# Nanobody mutations against ferrous iron transport protein A

The target was ferrous iron transport protein A from Eubacteriales: MNFCSLDTVKIGKTSKIIDINCNQLIKRRLFDLGIIENSNITPVFRSPFKDPTAYLIRGTIIALRSEDTQKIIVTI

The starting nanobody, numbered sequentially along its chain, was: QVQLQESGGGLVQAGDSLRLSCAASGRTSSIDDMGWFRQAPGKEREFVAGISWRGGTTHYADFVKGRFTISRDNVKNTVYLQMNSLKPEDTAVYYCAAWRKDFFSRWAYFFGYWGQGTQVTVSS

A model of the two together, with the target as the first chain:
């Protein structure tokens, strides 16, 4: 089973969230958005400047920056 | 606010083509990127294709495999999805979406705009 950080997932590739290692404030905000362990998440657009990246999760599009997505562990 | 309206769905046979349109109206200057998503009954909404507003960069989901082409008309603020070689598994409600560039934070305040959806049904 291959684990990686969410920021390394290619556009259009769906991964599953295994662990969210962000601080508690950020983790709570992610939970409020429905971003939780075992959720599927797919990067759908990336800024030409690298950040932020737009992700599809639970039928919504949200923008996340690599400083946060580096702390989110996924499996492909 | 931005309003998105899809059109062009319908009932077709396997192997047929359809062209979906998504017209954007309202405060469209806030739109950076647009795309197509789809949702079959009992499944999560999934990405189909995306196109950047200014750069023309396109992205496609792996299942598209060259069958669909996304394009845009910047004068009409309209995005198209040309769907060729349709299969029964392409049956879904197709949604147009737009992503804003103007993020006030890096969190949920940047939900995209969604259309109402257009049904595509492909019979075998």
């Amino acid at each position: 089973m291959n684990f990686c950080s969410l920021d390394t997932v290619k556009i259009g590739k769906t991964s599953k969230i295994i662990d969210i290692n962000c601080n508690q404030l950020i983790k709570r905000r992610l939970f409020d958005l429905g971003i939780i362990e075992n959720s599927n998440i797919t990067p759908v657009f990336r800024s030409p400047f690298k950040d932020p990246t737009a992700y599809l999760i639970r039928g919504t599009i949200i923008a996340l920056r690599s400083e946060d997505t580096q702390k989110i562990i996924v499996t492909i | 606010q931005v309003q998105l309206q899809e059109s062009g769905g319908g009932l077709v046979q396997a192997g047929d083509s359809l062209r979906l349109s998504c017209a954007a109206s309202g405060r469209t200057s806030s739109i950076d990127d647009m795309g197509w998503f789809r949702q079959a009954p009992g499944k999560e909404r999934e990405f189909v294709a995306g196109i950047s507003w200014r750069g023309g960069t396109t992205h496609y989901a792996d299942f598209v495999k060259g069958r669909f082409t996304i394009s845009r008309d910047n004068v009409k603020n309209t995005v198209y999805l040309q769907m060729n070689s349709l299969k029964p598994e392409d049956t879904a409600v197709y949604y147009c979406a737009a992503w804003r560039k103007d993020f006030f934070s890096r969190w949920a305040y940047f939900f995209g705009y969604w259309g109402q959806g257009t049904q595509v049904t492909v019979s075998s």

Every structure and binding effect described here is a computed estimate, presumably reasonable but never measured.

## Design 1: F111P

Against the target, the F111P variant was predicted to perform worse than the parent sequence, at this stage the starting nanobody. Proline removed an aromatic ring from CDR3 and restricted the backbone. Neither sequence could be placed reliably on the target, so no contact explained the loss.

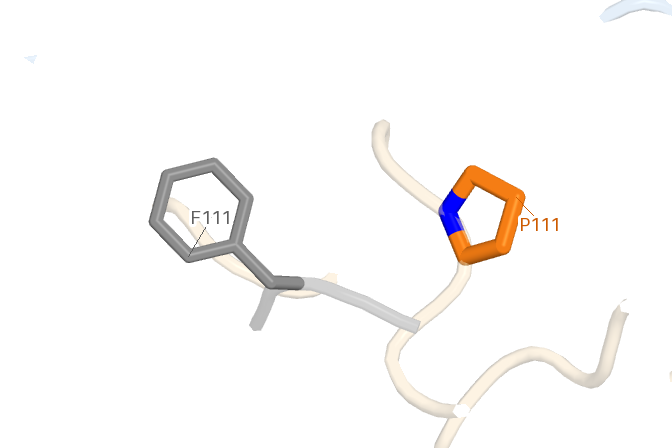
F111P with the old binder laid onto the new pose, in the close-up colours of gray for old side chains, orange for new and blue for target residues, none of which is near enough to draw here. Only one of the repeated predictions is pictured each time, with dashes for its possible hydrogen bonds; some don't hold up in repeat predictions, and the text doesn't count them.

## Design 2: I51F and A97R

Here is what I51F and A97R did together: they lowered predicted affinity. One enlarged a CDR2 side chain and the other put a long, charged one at the base of CDR3. The binding mode remained uncertain, and neither mutation could be singled out.

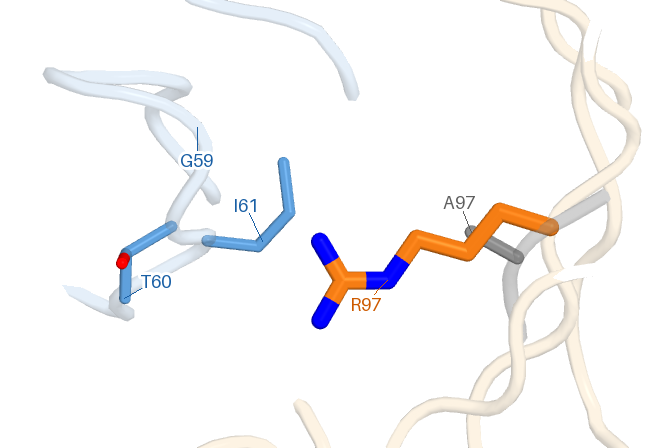
A97R with target residues G59, T60 and I61.

## Design 3: D33A and R106G

For the D33A/R106G variant, the computed strength of binding stayed about the same. Both mutations removed a charge. Whereas the parent had no settled position, A33 in CDR1 now lay against target F45, and G106 in CDR3 grazed target R65. These contacts brought no clear advantage, and the pair was not kept.

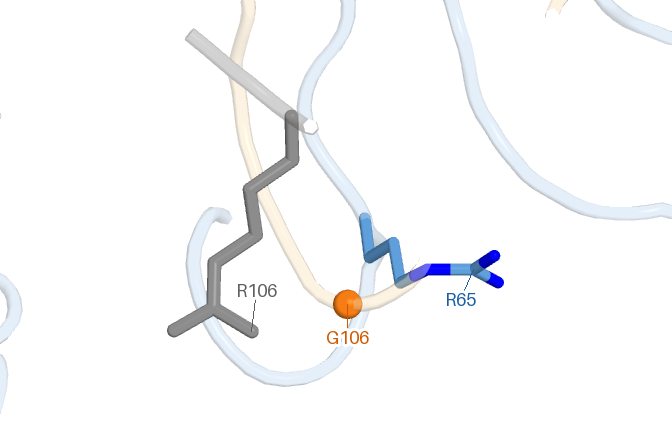
R106G near target R65, with the old binder laid onto the new pose.

## Design 4: G50F

Where G50F was made, the nanobody's predicted affinity slipped. A large ring appeared at the start of CDR2, where there had been no side chain. Crowding was a possible cause, but neither model was dependable enough to show it.

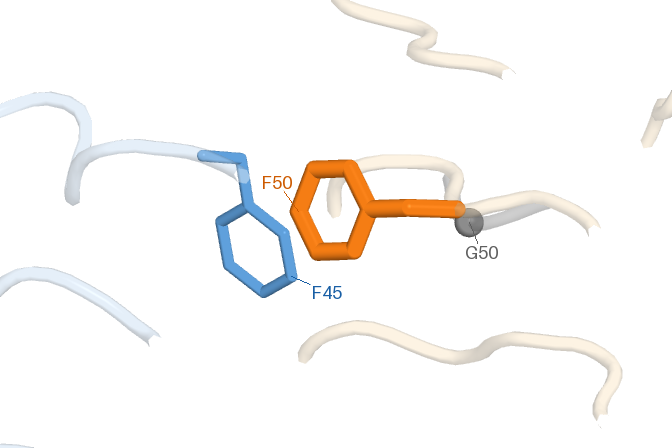
G50F near target F45, with the old binder laid onto the new pose.

## Design 5: G50L and A108G

The G50L/A108G variant was expected to perform worse than the parent sequence. Its placement was again unresolved. Added bulk at binder position 50 had now accompanied another loss, although the extra flexibility of glycine at CDR3 position 108 could also have contributed.

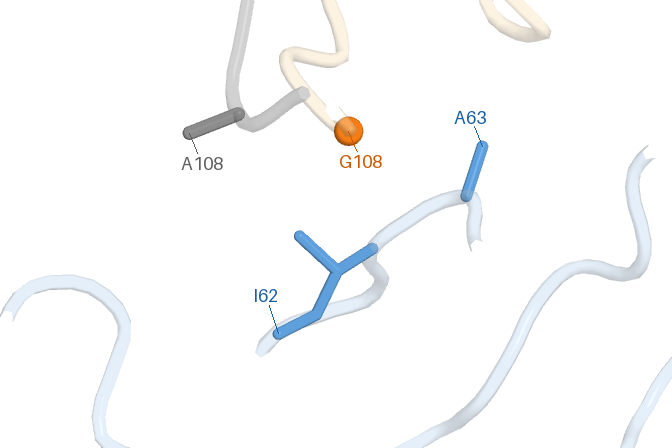
A108G with target I62 and A63, the old binder laid onto the new pose.

## Design 6: A97K and F111Y

Together, A97K and F111Y lowered the modelled affinity. They added a positive charge and a hydroxyl at opposite ends of CDR3, without yielding a trustworthy complex. Lysine at 97, like arginine, came with a second mutation, so its own effect remained unknown.

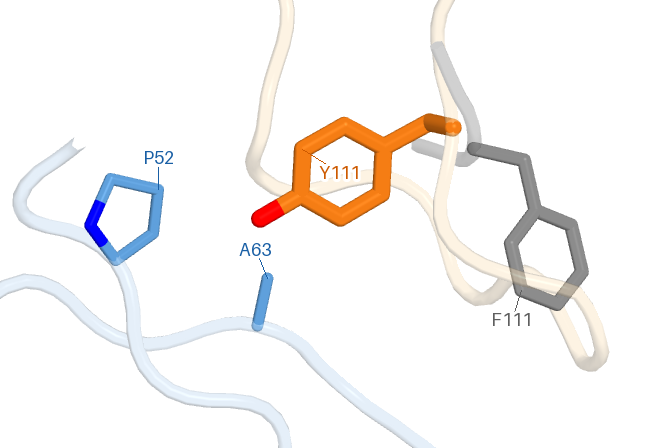
F111Y with target P52 and A63, the old binder laid onto the new pose.

## Design 7: W99I

For the W99I variant, the predicted strength of binding grew greatly. The nanobody now adopted a defined pose, with I99 of CDR3 against F45 on a target strand. A compact aliphatic side chain probably fitted beside that ring more easily than tryptophan, letting the rest of the loop settle. This design became the parent sequence.

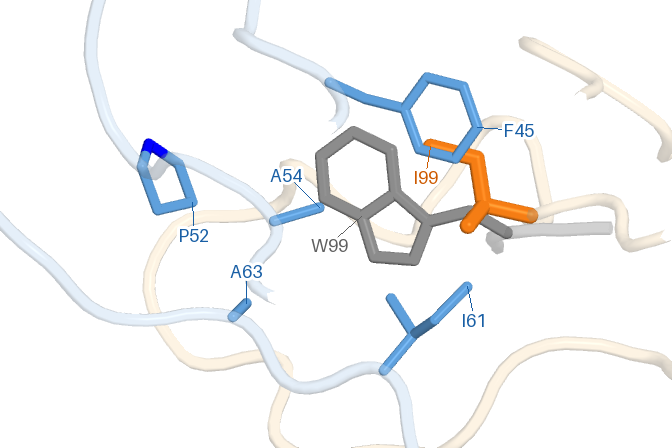
W99I with target F45, P52, A54, I61 and A63.

## Design 8: F103Y

Where F103Y was made, computed affinity fell sharply. In the parent, F103 of CDR3 rested on target A54, I61, I62 and A63, a nonpolar patch of strand residues. With tyrosine, the pose became unreliable. The patch presumably offered the added hydroxyl neither room nor a hydrogen-bonding partner.

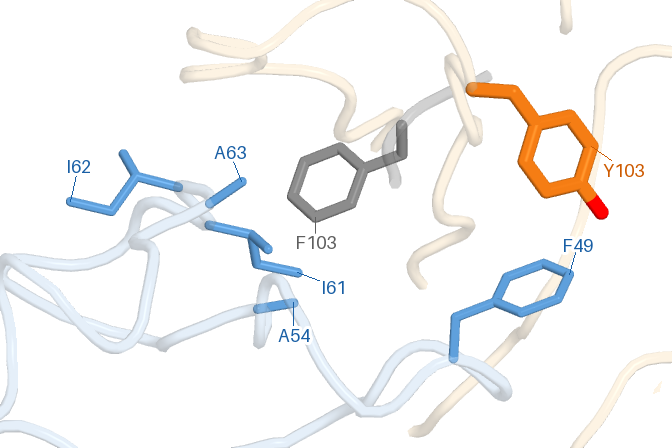
F103Y with target F49, A54, I61, I62 and A63, the variant laid onto the earlier design's pose.

## Design 9: I99Y

The I99Y variant was predicted to perform far worse than the parent sequence. Tyrosine kept the contact with target F45 and also reached A54 and A63, while binder R106 gained salt bridges to target E67 and D68. However, binder F103 lost target A54, I61 and I62. The larger ring seemed to displace F103 from its patch, a cost the new charge pairs did not repay.

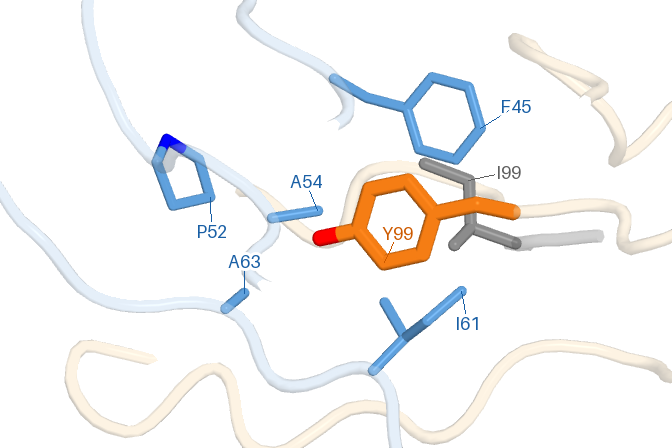
I99Y with target F45, P52, A54, I61 and A63.

## Design 10: F104A and Y109F

The CDR3 mutations F104A and Y109F jointly reduced predicted affinity. F104 had covered target F45, R46, S47, P52, T53 and A54, whereas alanine only brushed D51 and P52. F109 retained the tyrosine's contact with target R29, in a helix, and added L64.

Elsewhere, binder F103 left target I61, I62 and A63, and binder R106 came against the like charge of target R65. Losing the ring at 104 was a plausible cause, though the pair did not isolate it.

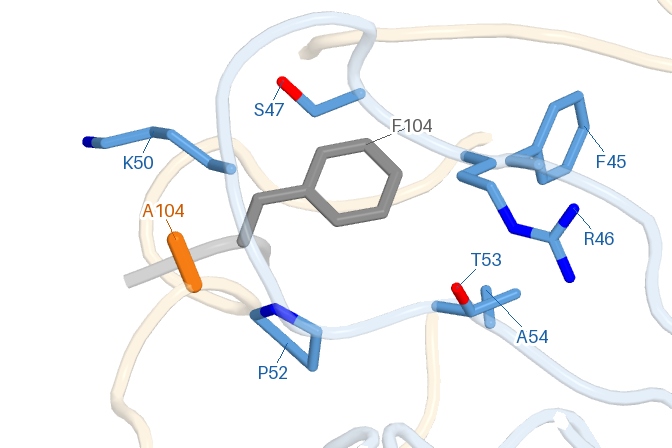
F104A with target F45, R46, S47, K50, P52, T53 and A54.

## Design 11: G50R

For the G50R variant, the expected strength of binding shrank drastically. Binder G50 had just grazed target F45, and with arginine no credible pose remained. Taken with the phenylalanine and leucine designs, this suggested that the position had little room for a large side chain.

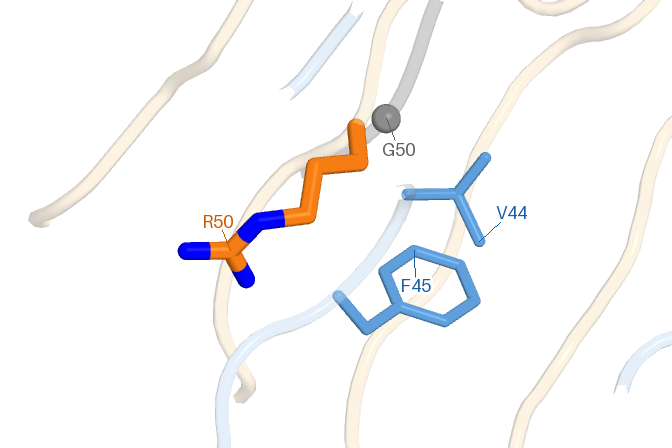
G50R with target V44 and F45.

## Design 12: F111S

Where F111S was made, predicted affinity climbed. Binder F111 had leaned on target T60, but serine made no lasting contact, and framework R45 lost its packing with target G59. The contacts therefore did not explain the gain. A small, polar residue may have suited CDR3 better than a ring or proline, although proline and tyrosine were tried in a different parent. F111S was carried forward.

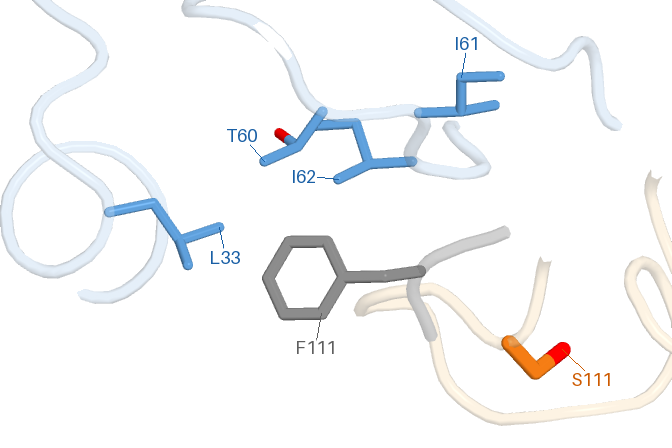
F111S with target L33, T60, I61 and I62.

## Design 13: G35D and F104W

The G35D/F104W variant performed far worse in prediction than the parent sequence. G35 of CDR1 had lightly touched target F45, and F104 had spanned target F45 to S47 and P52 to A54. The variant had no well-defined placement. Either a charge beside the target's ring or an oversized aromatic at 104 could have been responsible.

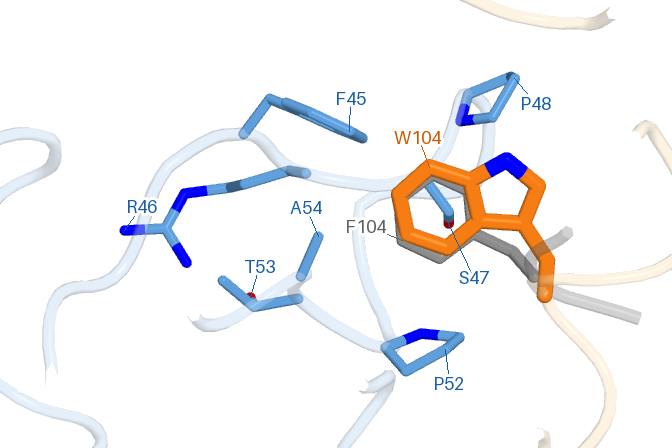
F104W with target F45, R46, S47, P48, P52, T53 and A54.

## Design 14: F104V

On its own, F104V lowered computed affinity. Of the broad surface covered by phenylalanine, valine kept only a glancing contact with target P52. Binder F103 shifted toward P52 and away from target I61 and I62, while binder F37 and W107 picked up target F45 and I26, respectively. As with alanine, a smaller residue at 104 appeared to unseat its neighbour, suggesting that the two phenylalanines worked together.

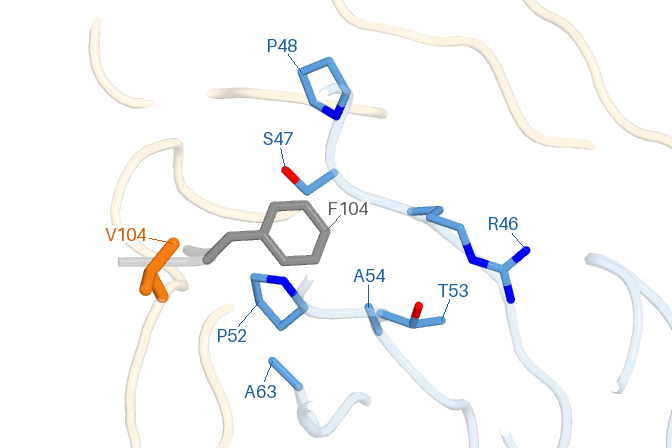
F104V with target R46, S47, P48, P52, T53, A54 and A63.

## Design 15: F110Y

For the F110Y variant, the modelled strength of binding persisted at about the parent's level. F110 of CDR3 had skimmed target I61, and tyrosine skimmed I61 and I62, while binder Y109 lost target L33. Such marginal contact may have left room for the hydroxyl in this background. The mutation was not retained.

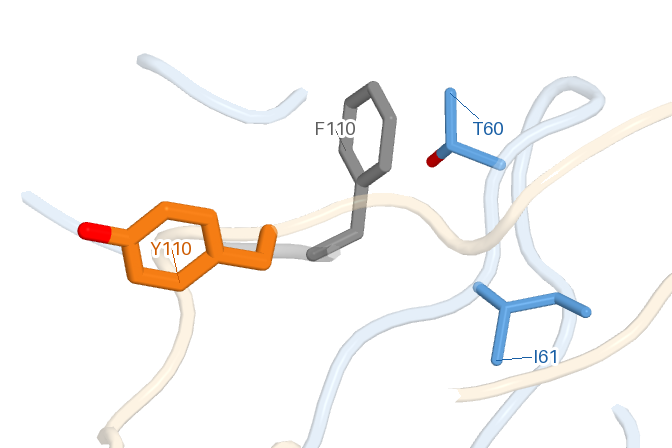
F110Y with target T60 and I61.

## Design 16: D33F and I99L

Where D33F and I99L were made, predicted affinity rose. Binder D33 had lain against target F45, and phenylalanine covered both V44 and F45. L99 kept the isoleucine's contact with F45 and added target I61. Binder D32 and S52 also met F45, and binder R45 regained target G59, although F104 gave up target R46 and T53.

Fuller nonpolar coverage around F45 probably helped, but the credit could not be divided between the mutations. Both entered the parent sequence.

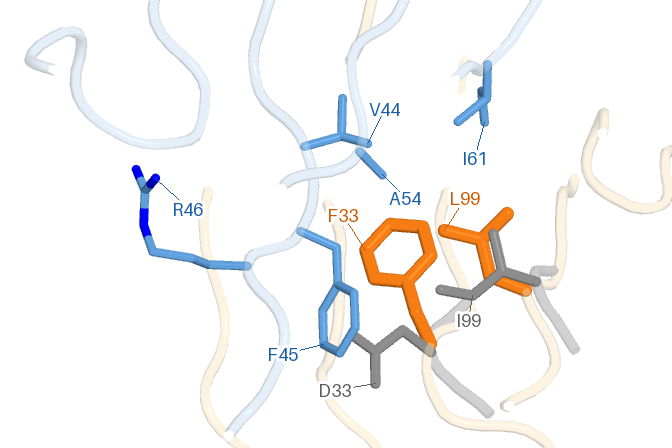
I99L and D33F with target V44, F45, R46, A54 and I61.

## Design 17: F110Y

In the updated background, the F110Y variant was predicted to perform worse than the parent sequence. F110 had only brushed target I61 and I62, but Y110 moved onto target F45 and P52, and binder R45 lost target G59. Binder F104 used those same F45 and P52 surfaces in the parent, so the tyrosine may have competed with it. The earlier tolerance evidently depended on the surrounding sequence.

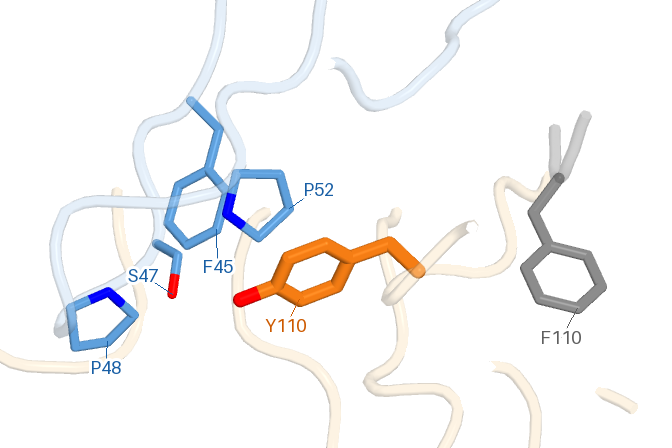
F110Y with target F45, S47, P48 and P52, the old binder laid onto the new pose.

## Design 18: W107Y and F110Y

Combined, W107Y and F110Y lowered expected affinity steeply. Y110 again moved to target F45 and P52, and binder R45 again lost target G59. W107 of CDR3 had grazed target R29, whereas Y107 had no persistent partner. The drop exceeded that of F110Y alone, implicating W107Y in this background, though so light a contact hardly explained its size.

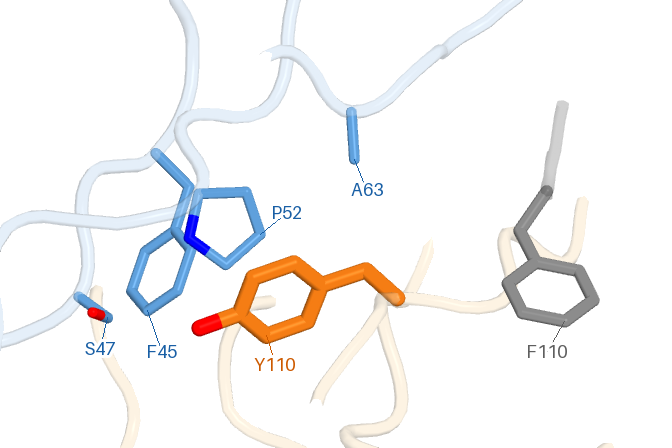
F110Y with target F45, S47, P52 and A63, the old binder laid onto the new pose.

## What the predictions favored

Design 16 was the best overall, with a confidently modelled interface and far better predicted binding than the starting nanobody. It carried D33F, W99L (by way of isoleucine) and F111S: QVQLQESGGGLVQAGDSLRLSCAASGRTSSIDFMGWFRQAPGKEREFVAGISWRGGTTHYADFVKGRFTISRDNVKNTVYLQMNSLKPEDTAVYYCAALRKDFFSRWAYFSGYWGQGTQVTVSS

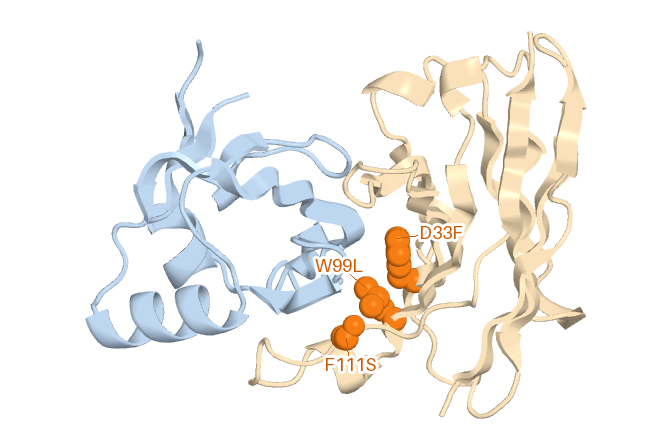
The final complex, with the target pale blue, the binder pale orange and side chains that differ from the start shown as orange spheres.

The predictions favored nonpolar coverage of the target's strands, especially around F45 and I61. Binder L99 touched both, F33 covered V44 and F45, F103 lay on I61, I62 and A63, and F104 joined F45, P52 and A54. Binder D32 and S52 also flanked F45.

Positions that were never mutated completed the interface. Framework F37 met target V44, L56 and I61, F47 met G12, T42 and V44, and W114 met I61, while H59 of CDR2 lay against target I11. Framework R45 hydrogen-bonded to the backbone of target G59, and framework D62 formed a salt bridge with target K13.

For the binder, the models preferred a medium aliphatic side chain at 99, phenylalanine at 103 and 104, glycine at 50 and serine at 111, with phenylalanine at 33 supported only alongside L99. They disfavored large aromatics at 99, a hydroxyl at 103, smaller residues at 104, bulk at 50 and, in the final background, tyrosine at 110, especially with W107Y. New contacts, even salt bridges, did not make up in the predictions for moving F103 off its hydrophobic patch.